Mutational analysis of a nanobody designed against a YafQ family toxin

A lone tyrosine lies among the aliphatic and charged side chains of the site considered here, a surface of helices and strands on a YafQ family toxin from a bacterial type II toxin-antitoxin system. All structures and outcomes below came from computational prediction and assessment of the interface, and none was measured.

The target sequence was: MKKISRTNRFKKDYKLMMKRSKAIELLDKLIIKLFNEEKLEVKYKDHQLMGIYRDSRECHVEPDWLLIYRIENDELILERTGSHSDLFE

The starting nanobody sequence was: QVQLQESGGGLVQAGGSLRLSCTTSGRTSSLIGLSWFRQAPGEEREFVGAIAWSGRYTDYADSVKGRFTISRDNAKNTFYLQMNSLKTEDTAVYYCAAARGFLLEKAEDFDYWGQGTQVTVSS

Residues were numbered sequentially along each chain, without an antibody numbering scheme. Each candidate was made by mutating the best binder so far, called the parent.

The first candidate carried Y57L/L103F, in CDR2 and CDR3 respectively. Neither original residue had assignable contacts, because the starting design could not be placed reliably on the target. The pair greatly improved predicted binding and became the parent. Leu57 lay against target Ile4 and Phe35, while Phe103 settled among target Ile4, Arg6, Tyr14, Ile31 and Leu78, with a backbone hydrogen bond to Asp28. A phenyl ring plausibly filled this largely nonpolar pocket better than leucine, although the two mutations were not separated.

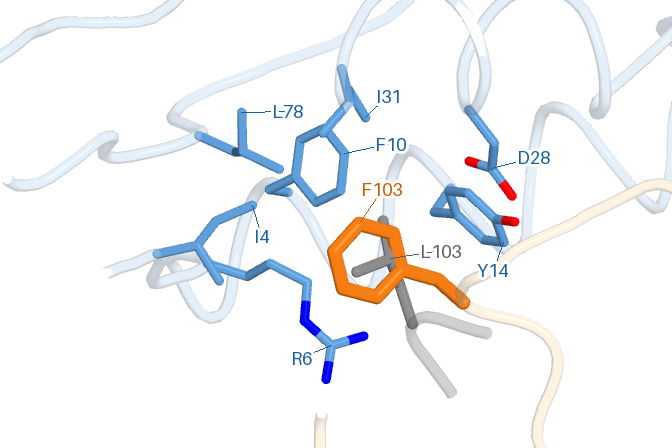
L103F among target Ile4, Arg6, Tyr14, Ile31 and Leu78, with the old side chain in gray, the new one in orange and target residues in blue. Here and below, any dashes link polar atoms that lie close in one sampled model; the text counts only contacts that most of the models share.

G101L/L104F/D109F enlarged three CDR3 residues. Gly101 had grazed target Asp28, while Leu104 rested on target Met18 and Asp109 just reached it. With these mutations, the modelled hold on the target loosened greatly, and no reliable pose remained. The loop may have lacked room for the added bulk.

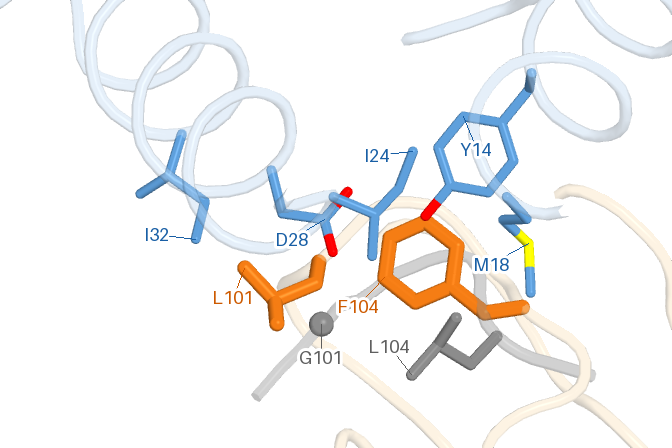
L104F and G101L with target Tyr14, Met18, Ile24 and Asp28.

F103G removed the ring that sat among target Ile4, Arg6, Tyr14, Ile31 and Leu78. This candidate was predicted to perform far worse than the parent and could not be placed with confidence. The single mutation suggested that Phe103 anchored the interface, though glycine could also have made the loop too flexible.

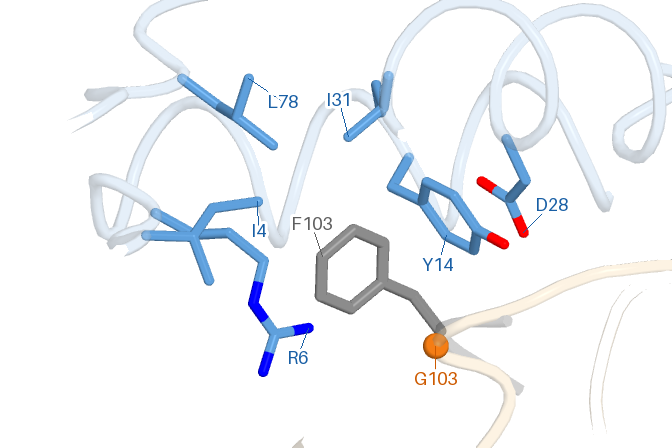
F103G laid onto the parent's pose, with target Ile4, Arg6, Tyr14, Ile31 and Leu78.

L104M exchanged the branched side chain on target Met18 for a longer, more flexible one. Computed affinity fell. Met104 still met Met18, but binder Ile32 lost its packing against target Glu25. The local contacts did not explain the result, although leucine may have held the loop more firmly.

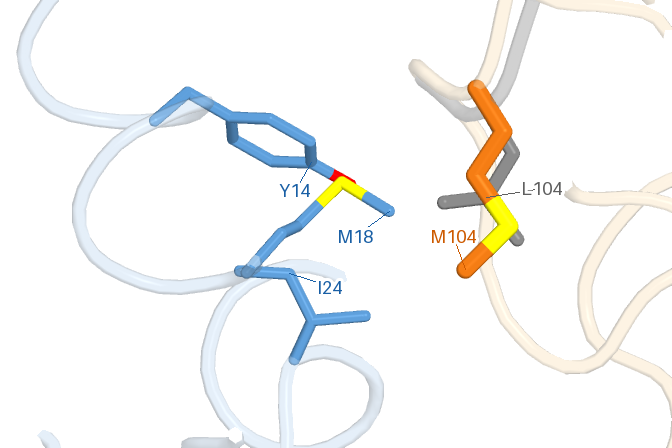
L104M beside target Tyr14, Met18 and Ile24.

I32G removed a CDR1 side chain that had leaned on target Glu25 and Lys29. The mutation improved predicted binding and was carried forward. Gly32 only brushed target Asp28, but the pose shifted, and binder Arg56 gained packing on target Ile32, a backbone hydrogen bond to Asn36 and a salt bridge with Glu38. In exchange, binder Ala52 eased off target Ile32, and Phe102 and Phe103 gave up some contact with target Asp28. Removing a nonpolar group from between charged residues apparently let the nanobody settle more favorably.

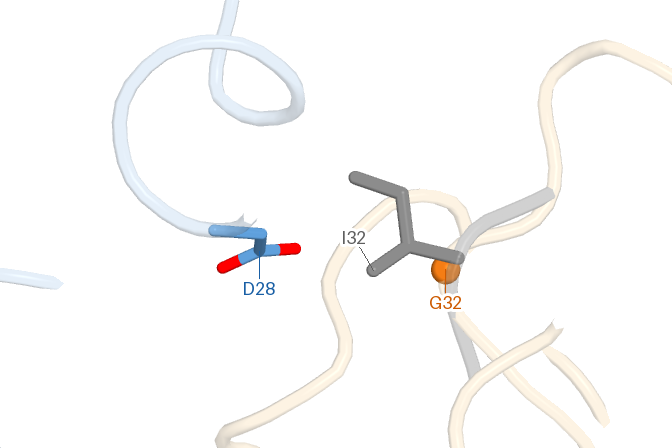
I32G near target Asp28, with the earlier binder laid onto the new pose.

G32K/L57T/F103W altered all three CDRs. Gly32 had been close to target Asp28, Leu57 had covered target Ile4, Ile32 and Phe35, and Phe103 had filled its pocket. The binder's expected grip weakened sharply, leaving no dependable pose. Renewed bulk at position 32, a smaller polar residue at 57 or a larger ring at 103 could each have contributed.

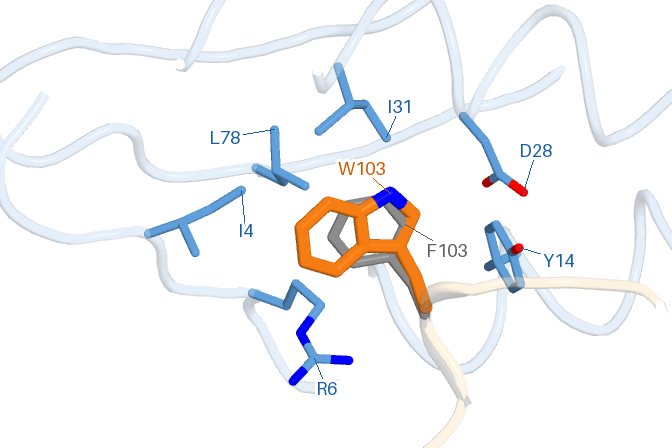
F103W with target Ile4, Arg6, Tyr14, Asp28, Ile31 and Leu78.

R56V/D59E/R100W changed three charged residues. Arg56 had engaged target Ile32, Asn36 and Glu38, Asp59 had paired with target Arg6, and Arg100 had skimmed the target between Met18 and Asp28. In the prediction, this candidate fared worse than the parent. Glu59 kept the salt bridge and Trp100 remained peripheral, but Val56 made only glancing contacts. Leu57 and Phe103 also lost packing on target Ile32 and Leu78, respectively. Loss of the polar links of Arg56 was a likely, though unisolated, cause.

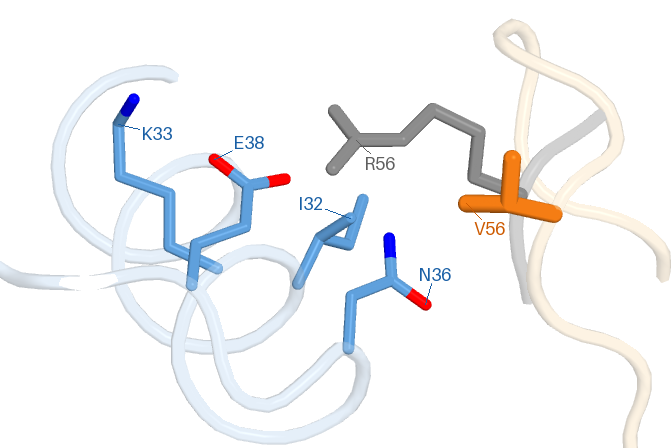
R56V near target Ile32, Lys33, Asn36 and Glu38.

L57M lengthened the side chain lying across target Ile4, Ile32 and Phe35. Predicted affinity dropped. Met57 traded target Ile4 for Ile31, and although Phe103 gained target Phe10, Arg56 lost its interactions with target Ile32, Asn36 and Glu38. Methionine suited the nonpolar patch chemically, but in this background it seemed to unsettle its neighbor.

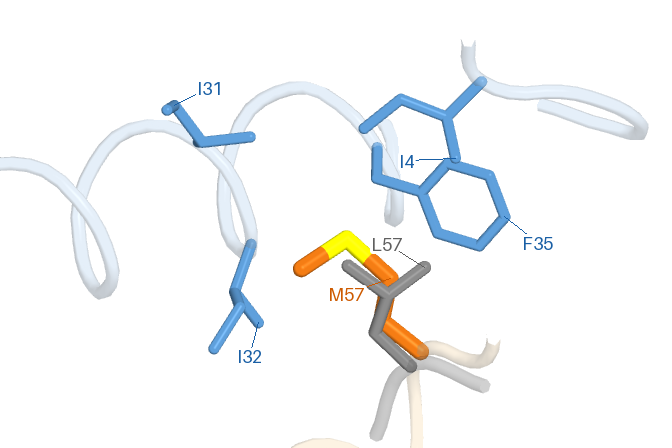
L57M against target Ile4, Ile31, Ile32 and Phe35.

L57Y/F103L/E105L restored the starting residues at the target's Phe35 patch and Tyr14 pocket, and replaced a glutamate that had bridged target Arg6 and Lys11. Together the mutations greatly reduced modelled binding. Tyr57 lacked the packing on target Ile32, and Leu103 reached target Arg6, Phe10 and Tyr14 but no longer Ile4, Asp28, Ile31 or Leu78. Leu105 rested on target Arg6 without either salt bridge. An underfilled pocket probably contributed, and new contacts from binder Arg100 and Phe102 did not compensate.

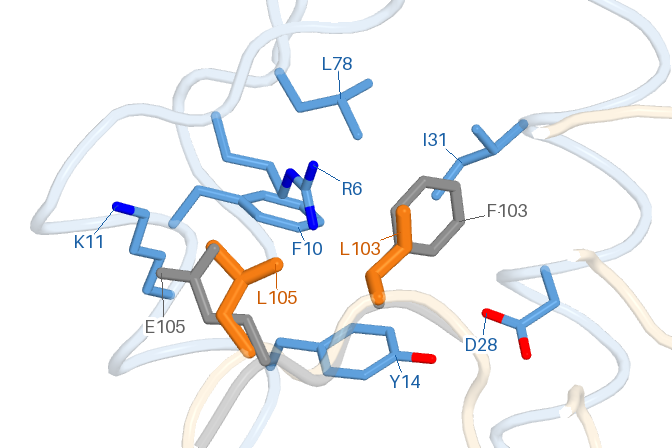
F103L and E105L with target Arg6, Phe10, Lys11, Tyr14 and Ile31.

F102H/F103I/K106Y replaced the pocket residue along with Phe102, which had backbone hydrogen bonds to target Tyr14 and Asp28, and Lys106, which grazed target Lys15. The predicted hold became far looser, and the binder had no well-defined placement. Isoleucine, branched close to the backbone, may have been a poor substitute for a flat ring, but its effect could not be separated from the others.

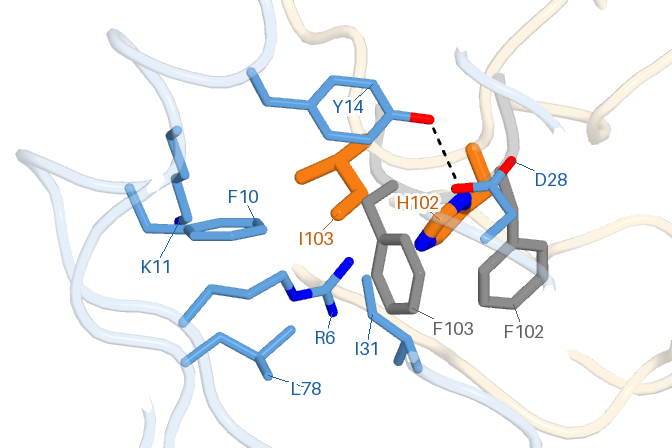
F103I and F102H with target Arg6, Tyr14, Asp28 and Ile31.

L57Y/F103G/E105L changed the leucine on target Phe35, the ring beside target Tyr14 and the glutamate paired with target Arg6 and Lys11. Its computed performance was far below the parent's, with no credible pose. Since F103G alone had done the same in an earlier parent, the empty pocket was probably explanation enough.

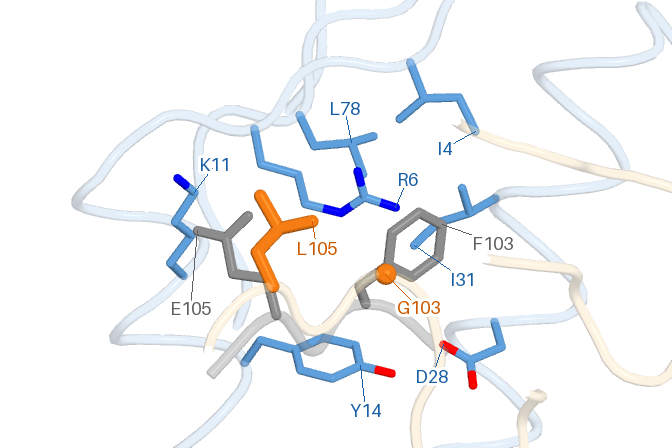
F103G and E105L with target Ile4, Arg6, Lys11 and Tyr14.

A52Y/D59Q/R100F put aromatic rings at two marginal positions, Ala52 near target Ile32 and Arg100 near target Met18, and neutralized the partner of target Arg6. Expected affinity fell steeply. In a shifted pose, Tyr52 pressed on target Ile32, but Gln59 found no stable partner and Phe100 scarcely reached Met18. Arg56 lost its polar links, and Leu57 left target Ile4. Both the missing charge and displacement by the tyrosine were plausible causes.

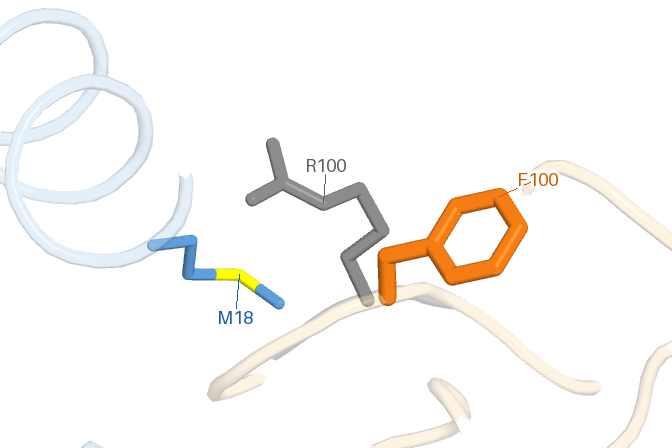
R100F near target Met18, with the earlier binder laid onto the new pose.

F103W, now alone, enlarged the ring in the pocket, where Phe103 also had backbone hydrogen bonds to target Arg6 and Tyr14. It reduced predicted binding. Trp103 kept most of the packing but lost that on target Asp28 and the hydrogen bond to Arg6, while binder Arg56 lost its bond to target Asn36. The pocket seemed to admit an indole only at some cost to backbone alignment.

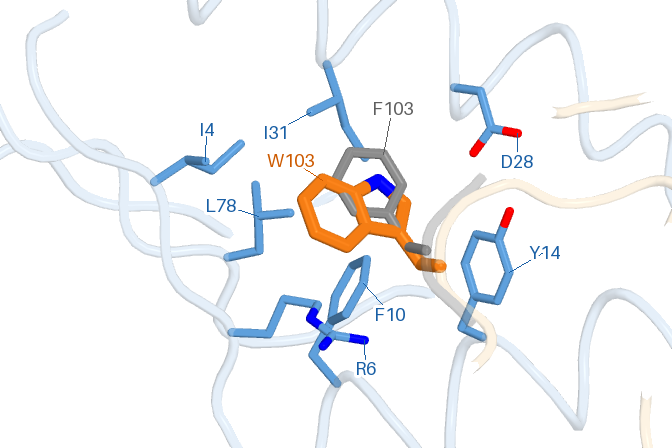
F103W among target Ile4, Arg6, Phe10, Tyr14, Ile31 and Leu78.

R56T/G101D replaced the arginine linked to target Ile32, Asn36 and Glu38, and a glycine lightly touching target Tyr14, Met18, Ile24 and Asp28. With both present, the modelled grip slackened greatly, and no trustworthy pose emerged. Threonine could not supply the salt bridge, and aspartate may have been crowded or repelled by target Asp28.

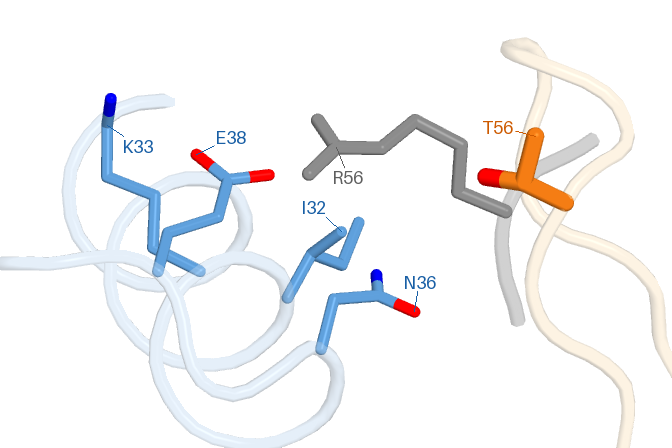
R56T laid onto the parent's pose, with target Ile32, Lys33, Asn36 and Glu38.

L57Y/F103K/D109W altered the residues on the nonpolar patch and in the pocket, together with Asp109, which packed against target Lys15 and formed a salt bridge with it. The candidate was predicted to do far worse than the parent and could not be positioned reliably. Burying a lysine in the pocket was probably costly, as may have been the loss of the acidic partner for Lys15.

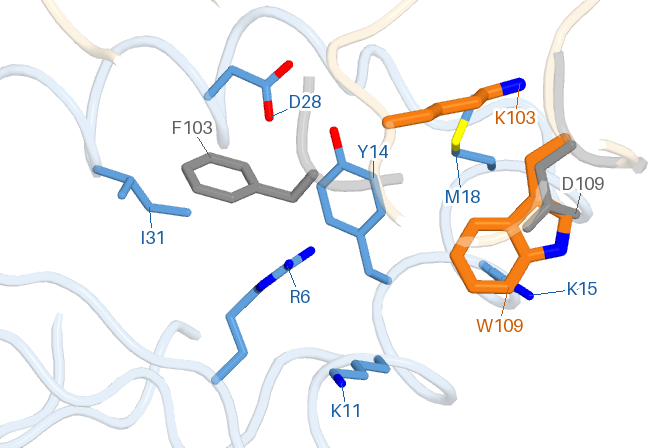
F103K and D109W laid onto the parent's pose, with target Arg6, Tyr14, Lys15 and Met18.

L57M/E105L/K106E changed Leu57 on target Ile4, Ile32 and Phe35, Glu105 between target Arg6 and Lys11, and Lys106 beside target Lys15. Predicted affinity rose, and the candidate replaced the parent. Met57 kept the patch covered, this time with the contacts of Arg56 intact. Leu105 lay along target Arg6, and Glu106 formed a salt bridge with Lys15. Phe103 traded target Leu78 for Ile32, and Leu104 lost its packing on Lys15. Because L57M alone had been unfavorable, the gain presumably depended on one or both CDR3 mutations. The charge reversal beside Lys15 was an attractive explanation, but it was never tested alone.

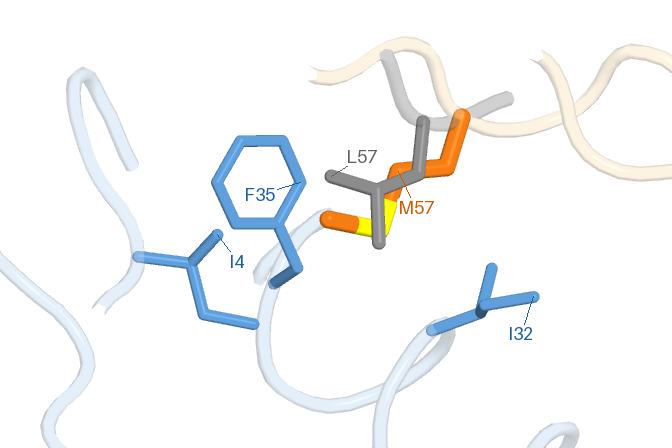
L57M against target Ile4, Ile32 and Phe35.

This last candidate was the best overall. It differed from the start by I32G/Y57M/L103F/E105L/K106E and was predicted to bind far better, through a confidently modelled interface.

Its sequence was: QVQLQESGGGLVQAGGSLRLSCTTSGRTSSLGGLSWFRQAPGEEREFVGAIAWSGRMTDYADSVKGRFTISRDNAKNTFYLQMNSLKTEDTAVYYCAAARGFFLLEAEDFDYWGQGTQVTVSS

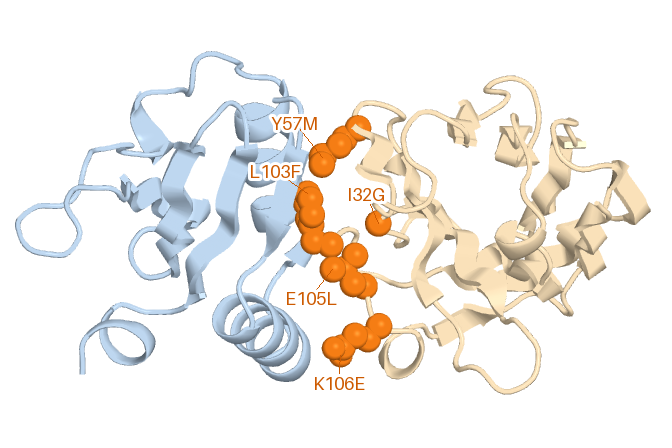
The final complex, with the target in pale blue, the binder in pale orange and the side chains that differ from the start as orange spheres.

Taken together, the predictions favored a nonpolar core bordered by complementary charges. Binder position 103 did best with phenylalanine in the pocket formed by target Ile4, Arg6, Tyr14 and Ile31, supported by backbone hydrogen bonds at positions 102 and 103. Position 57 suited leucine or, depending on the accompanying mutations, methionine over target Ile4, Ile32 and Phe35. Leucine was preferred to methionine at 104, on target Met18, and glycine to isoleucine at 32. Around this core, the best design paired binder Arg56 with target Glu38, Asp59 with target Arg6, and both Glu106 and Asp109 with target Lys15, while framework Lys65 hydrogen-bonded to the backbone of target Lys2. An acid at 105 was dispensable in that setting. The predictions disfavored removing or enlarging the ring at 103. Less certainly, since the evidence came from combined mutations, they also disfavored tyrosine at 57, bulk at 52 or 101, and loss of the charges at 56, 59 and 109.